Biochemist: The target is the NERD domain-containing protein from Cytobacillus solani.

Target sequence: MRPQEIVEKIVKISKQFMKEQLSSYELKKVIKTLINRHVPESFDALAYFKIPETDVITGVQCKECEVFGMERIHGTWYCPSCKAKNKDAHIQAINDYFLIINTTITNKKLCEFLHLTSPYIASRLLTKMNLPFTGTKKGRVYKQKH

Starting minibinder sequence: MPNYTKAEALEIVEALPFGVYDMAAETWLRQNGIDEDDVDYEELDQNEEFLRFAVRNRDEYAAKVAELDAAQ

All structures and binding effects discussed here are computed, not measured.

The first mutant changes binder glycine 19 to serine. The glycine, in helix 2, only grazes target Tyr120 and Ile121. Is predicted binding up, down, or flat?

Structural biologist: Down. The mutant cannot be placed on the target with confidence, perhaps because even a small side chain crowds this spot. The starting design remains the baseline.

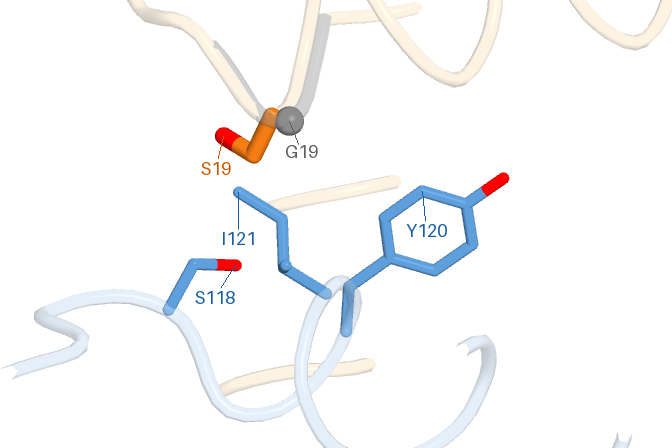
Glycine 19 to serine near target Ser118, Tyr120 and Ile121, with the old residue gray, the new one orange and target residues blue. In every panel, a dashed line is a polar contact in that particular model; the text follows the consensus of the predictions, so the two can differ.

Biochemist: Binder Glu14, in helix 1, brushes target His74. What is the predicted consequence of glutamate 14 to asparagine?

Structural biologist: Improvement, making this the baseline. Asn14 still hardly reaches His74, so the effect is probably indirect. Binder Tyr41 and Asp45 now engage that histidine and binder Asp22 meets target Ile121, while contacts with target Gly75 and Ser118 are lost.

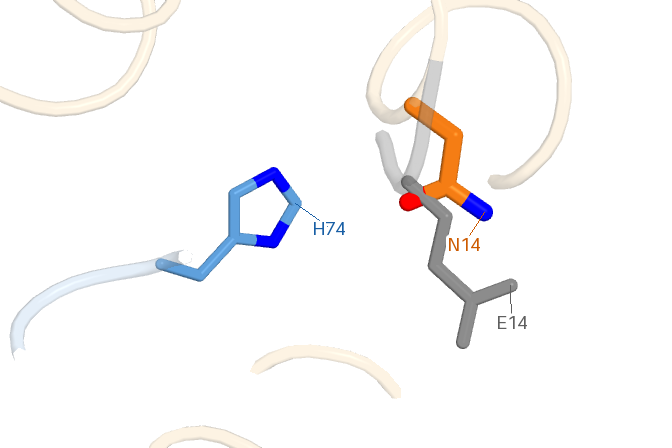
Glutamate 14 to asparagine, with target His74.

Biochemist: Binder Phe18, in helix 2, rests against target Arg72 and His74. Is modelled binding preserved, improved, or reduced following phenylalanine 18 to methionine?

Structural biologist: Greatly improved, and the mutation is kept. Met18 holds those contacts and adds target Ile73 and Ile121, although binder Asp22 loses its salt bridge to target Arg72. A flexible chain probably fits this surface better than a rigid ring.

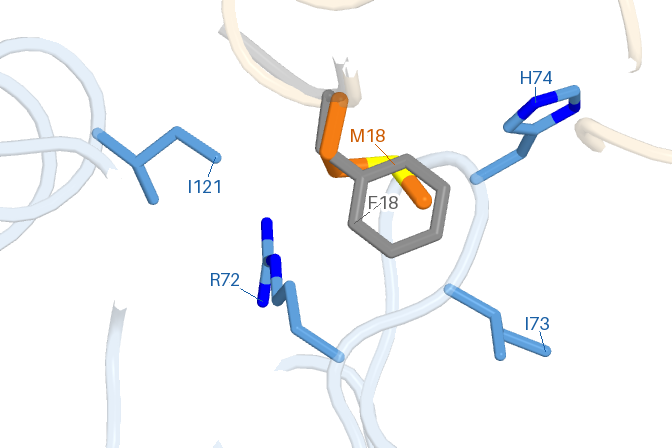
Phenylalanine 18 to methionine among target Arg72, Ile73, His74 and Ile121.

Biochemist: Binder Asp22, in helix 2, touches target Ile121 and forms a salt bridge with Arg124. Briefly, what is the expected effect of aspartate 22 to glutamate?

Structural biologist: It is expected to enhance binding, and it joins the baseline. Glu22 pairs with both target Arg72 and Arg124 while still touching Ile121. The extra methylene likely gives the carboxylate the reach to serve both arginines.

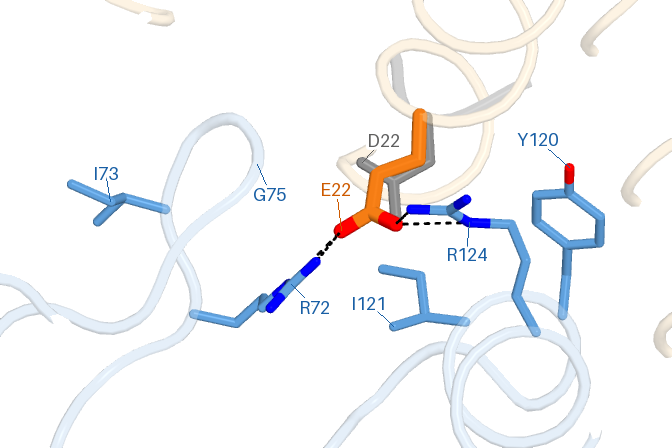
Aspartate 22 to glutamate, with target residues including Arg72, Ile121 and Arg124.

Biochemist: Binder Glu42, in helix 3, makes a salt bridge to target Lys85. Up, down, or flat: predicted binding after glutamate 42 to tryptophan?

Structural biologist: Far down, so Glu42 stays. The tryptophan finds no lasting partner and the binder shifts, separating its Met18 from target Ile121 and its Tyr41 from target Lys87. The lost charge pair, the added bulk or both could be responsible.

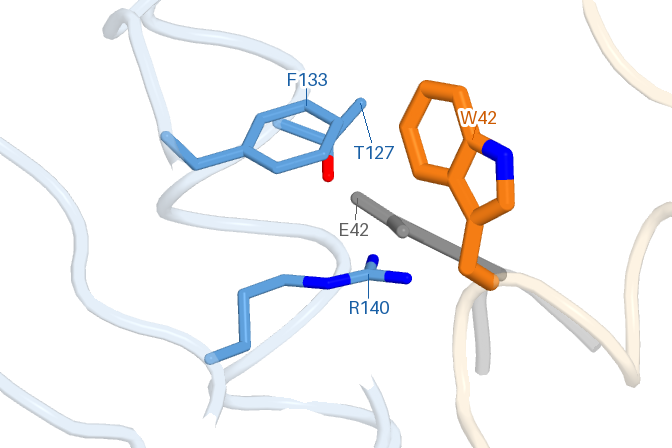
Glutamate 42 to tryptophan, with the old binder overlaid on the new pose and target Thr127, Phe133 and Arg140 drawn.

Biochemist: Binder Ala70, in helix 4, skims target Lys138. What verdict describes the computed binding effect of alanine 70 to glutamate?

Structural biologist: None, essentially, so the baseline keeps alanine. Glu70 has the same glancing contact, and an opposite charge nearby apparently adds little without forming a salt bridge.

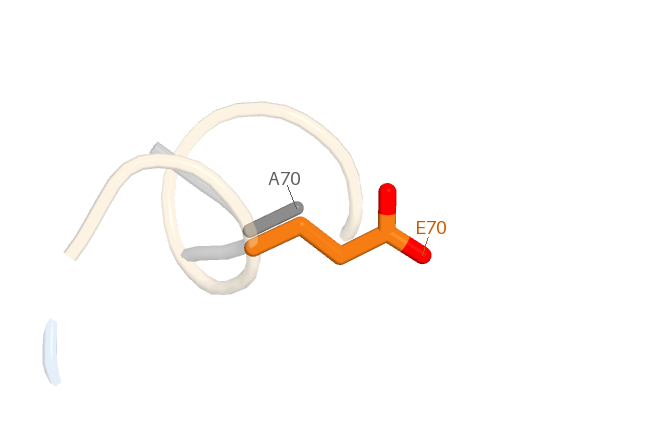
Alanine 70 to glutamate, with no target residue near enough to draw.

Biochemist: The next mutant combines methionine 18 to glutamine with aspartate 69 to glutamate. Binder Met18 touches target Arg72, Ile73, His74 and Ile121. Binder Asp69, in helix 4, lies against target Pro119 and hydrogen-bonds to the Tyr120 backbone. Is predicted binding preserved, improved, or reduced?

Structural biologist: Improved, and both carry forward. Gln18 packs only against Ile73 but hydrogen-bonds to the His74 backbone. Glu69 keeps the Tyr120 bond, adds one to target Ser118, and lies along Ser118, Pro119 and Tyr120. Binder Ala71 loses a backbone bond to target Lys138. The new hydrogen bonds may outweigh the losses, but neither mutation can be credited alone.

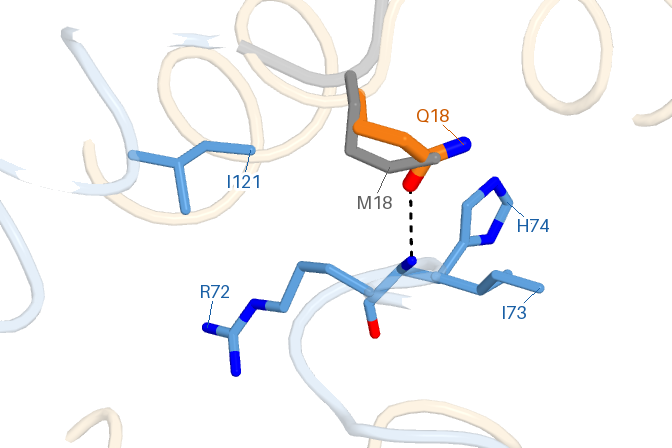
Methionine 18 to glutamine, with target Arg72, Ile73, His74 and Ile121.

Biochemist: Binder Arg56, in helix 4, has no consistent partner on the target. What is the expected effect of arginine 56 to glutamate?

Structural biologist: It is expected to have about no effect, and is not kept. Glu56 also stays out of the interface, which probably explains why reversing the charge matters so little.

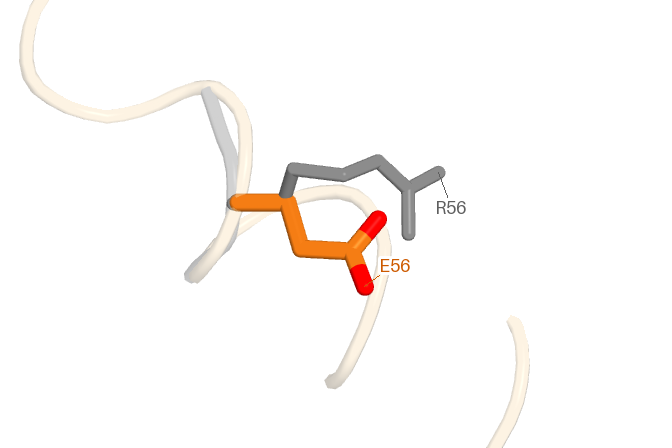
Arginine 56 to glutamate, with no target residue within drawing range.

Biochemist: Binder Val65, in helix 4, leans on target Tyr120. Is modelled binding up, down, or flat after valine 65 to isoleucine?

Structural biologist: Down, so valine stays. Ile65 still meets Tyr120, but binder Glu69 no longer packs against target Ser118. The larger side chain may nudge the helix out of a snug fit.

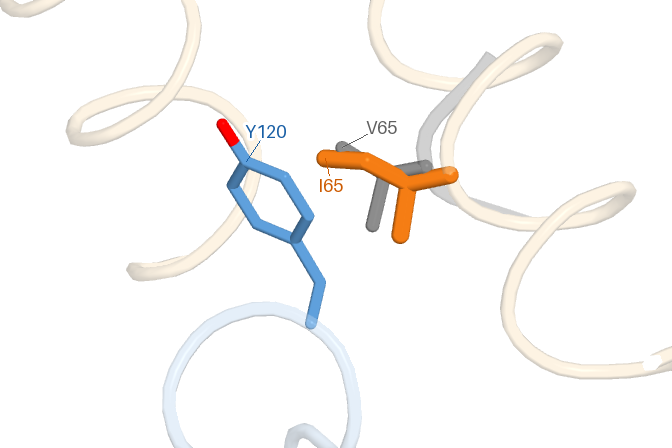
Valine 65 to isoleucine beside target Tyr120.

Biochemist: Gln72, at the binder's tail, hydrogen-bonds to target Asn107 and sits against it and Pro119. What is predicted for glutamine 72 to glycine?

Structural biologist: Decline, and the baseline stands. Gly72 merely brushes target Lys137 and Lys138. Binder Ala70 gains a backbone hydrogen bond to Lys138, but that seems too little to replace the glutamine's hold.

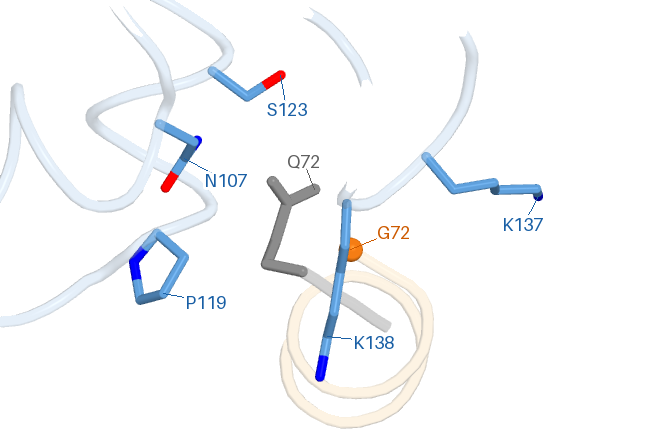
Glutamine 72 to glycine, with target Asn107, Pro119, Ser123, Lys137 and Lys138.

Biochemist: Val39, in a binder loop, hydrogen-bonds through its backbone to target Lys87. Is computed binding preserved, improved, or reduced following valine 39 to isoleucine?

Structural biologist: Preserved, and valine remains. Ile39 makes the same bond, which presumably depends little on the side chain.

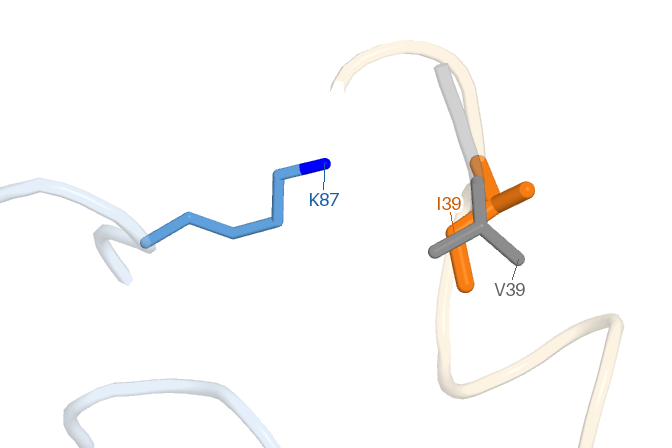
Valine 39 to isoleucine near target Lys87.

Biochemist: Binder Glu26, in helix 2, has a hydrogen bond to target Tyr120 and a salt bridge to Arg124. In short, what should I expect from glutamate 26 to methionine?

Structural biologist: No real change in binding is expected, so Glu26 stays. Met26 trades those polar links for packing against Arg124. Binder Glu36 gains packing with target Lys128 but loses its backbone bond to Lys87. The gains and losses may roughly cancel.

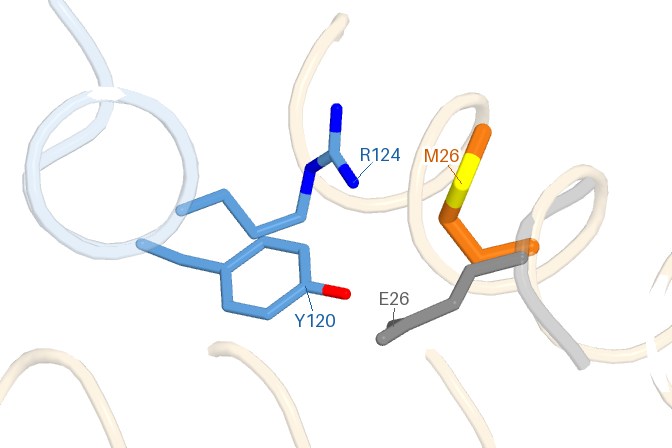
Glutamate 26 to methionine, with target Tyr120 and Arg124.

Biochemist: Binder Glu69 lies along target Ser118, Pro119 and Tyr120, hydrogen-bonding to the serine and the tyrosine's backbone. Up, down, or flat: predicted binding after glutamate 69 to glutamine?

Structural biologist: Sharply down, so glutamate is retained. The binder docks differently, with its Gln69 touching target Thr76 and bonding to Lys85 and the His74 backbone. Target Tyr120 sits at the start of a helix, where exposed backbone NH groups favor a negative charge. That may be why aspartate and glutamate both occupy this site while the neutral amide does not.

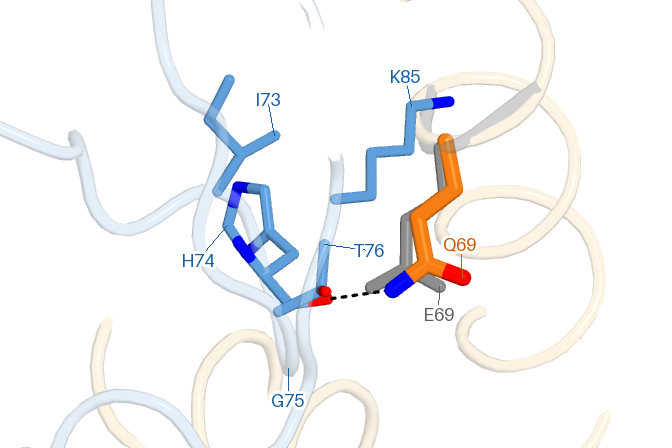
Glutamate 69 to glutamine, with the old binder overlaid on the new pose and target Ile73, His74, Gly75, Thr76 and Lys85 drawn.

Biochemist: Binder Tyr21, in helix 2, rests on target His74. What is the modelled consequence of tyrosine 21 to phenylalanine?

Structural biologist: Decline, and a large one, so tyrosine stays. Phe21 still rests on His74, and binder Tyr41 gains a hydrogen bond to target Arg124. The hydroxyl at position 21 appears important, but the contacts do not show why.

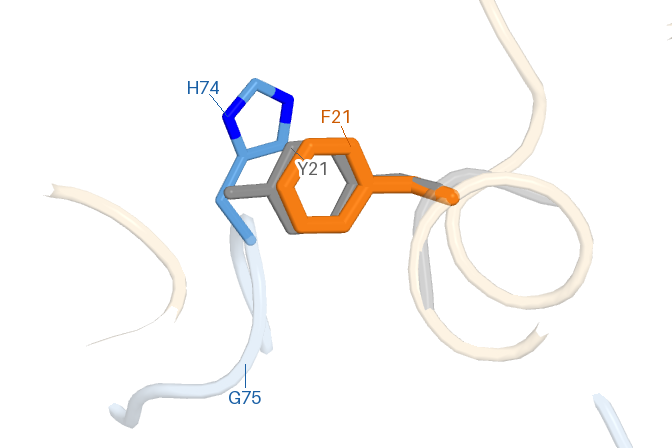
Tyrosine 21 to phenylalanine beside target His74 and Gly75.

Biochemist: Binder Leu68, in helix 4, contacts target Tyr120. Is predicted binding preserved, improved, or reduced following leucine 68 to glutamate?

Structural biologist: Preserved, leaving the baseline unchanged. Glu68 also lies against Tyr120, its methylenes perhaps standing in for the leucine.

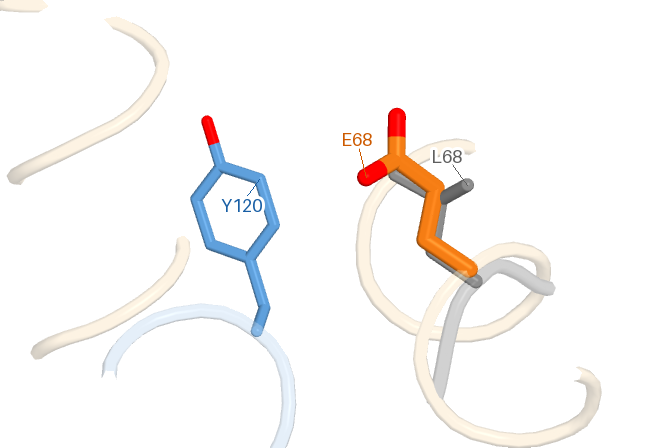
Leucine 68 to glutamate beside target Tyr120.

Biochemist: Binder Asp45, in helix 3, touches and hydrogen-bonds to target His74. What is the expected effect of aspartate 45 to lysine?

Structural biologist: It is expected to diminish binding greatly, and is dropped. Lys45 keeps both interactions, but binder Tyr41 comes off His74 and binder Val39 loses its bond to target Lys87. A long, positive side chain may unsettle its neighbors against this basic surface.

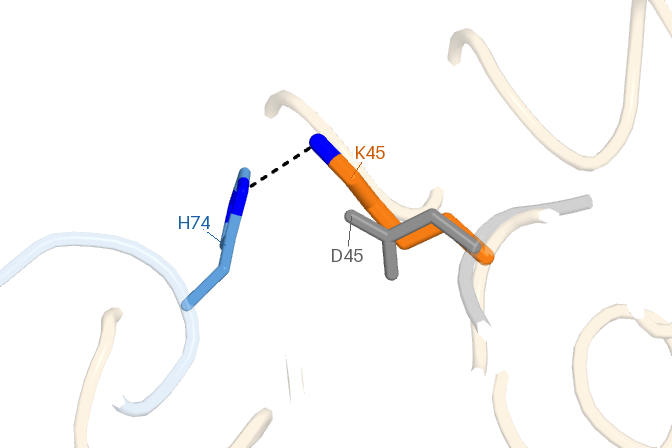
Aspartate 45 to lysine beside target His74.

Biochemist: Which design is best overall?

Structural biologist: The one carrying Asn14, Gln18, Glu22 and Glu69. It is predicted to bind far better than the starting design, with a confidently modelled interface.

Final sequence: MPNYTKAEALEIVNALPQGVYEMAAETWLRQNGIDEDDVDYEELDQNEEFLRFAVRNRDEYAAKVAELEAAQ

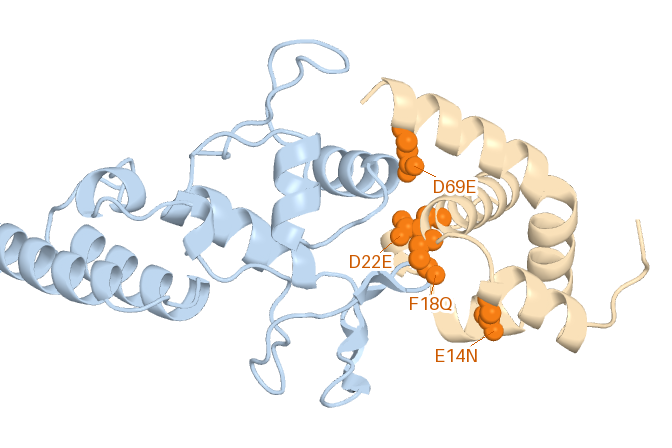
The final complex, with the target pale blue, the binder pale orange and side chains that differ from the start as orange spheres.

Biochemist: What does this target want from a binder?

Structural biologist: The predictions favor acidic side chains facing its basic ones: binder Glu22 reaching target Arg72 and Arg124, binder Glu36 and Asp37 by target Lys128, and binder Glu42 with target Lys85.

Around target His74, they favor binder Tyr21 with its hydroxyl, Asp45, and the packing of Tyr41. Binder position 18 suits a flexible chain, either methionine or, alongside Glu69, glutamine. Asparagine is preferred to glutamate at 14, probably indirectly.

Along target Ser118 to Tyr120, they favor a carboxylate at binder position 69, valine at 65, and glutamine at 72 reaching target Asn107. Binder positions 26, 39, 56, 68 and 70 tolerate the substitutions tried, without gain.

They argue against serine for the binder's Gly19, phenylalanine at 21, tryptophan at 42, lysine at 45, extra bulk at 65, a neutral amide at 69, and removing the side chain at 72.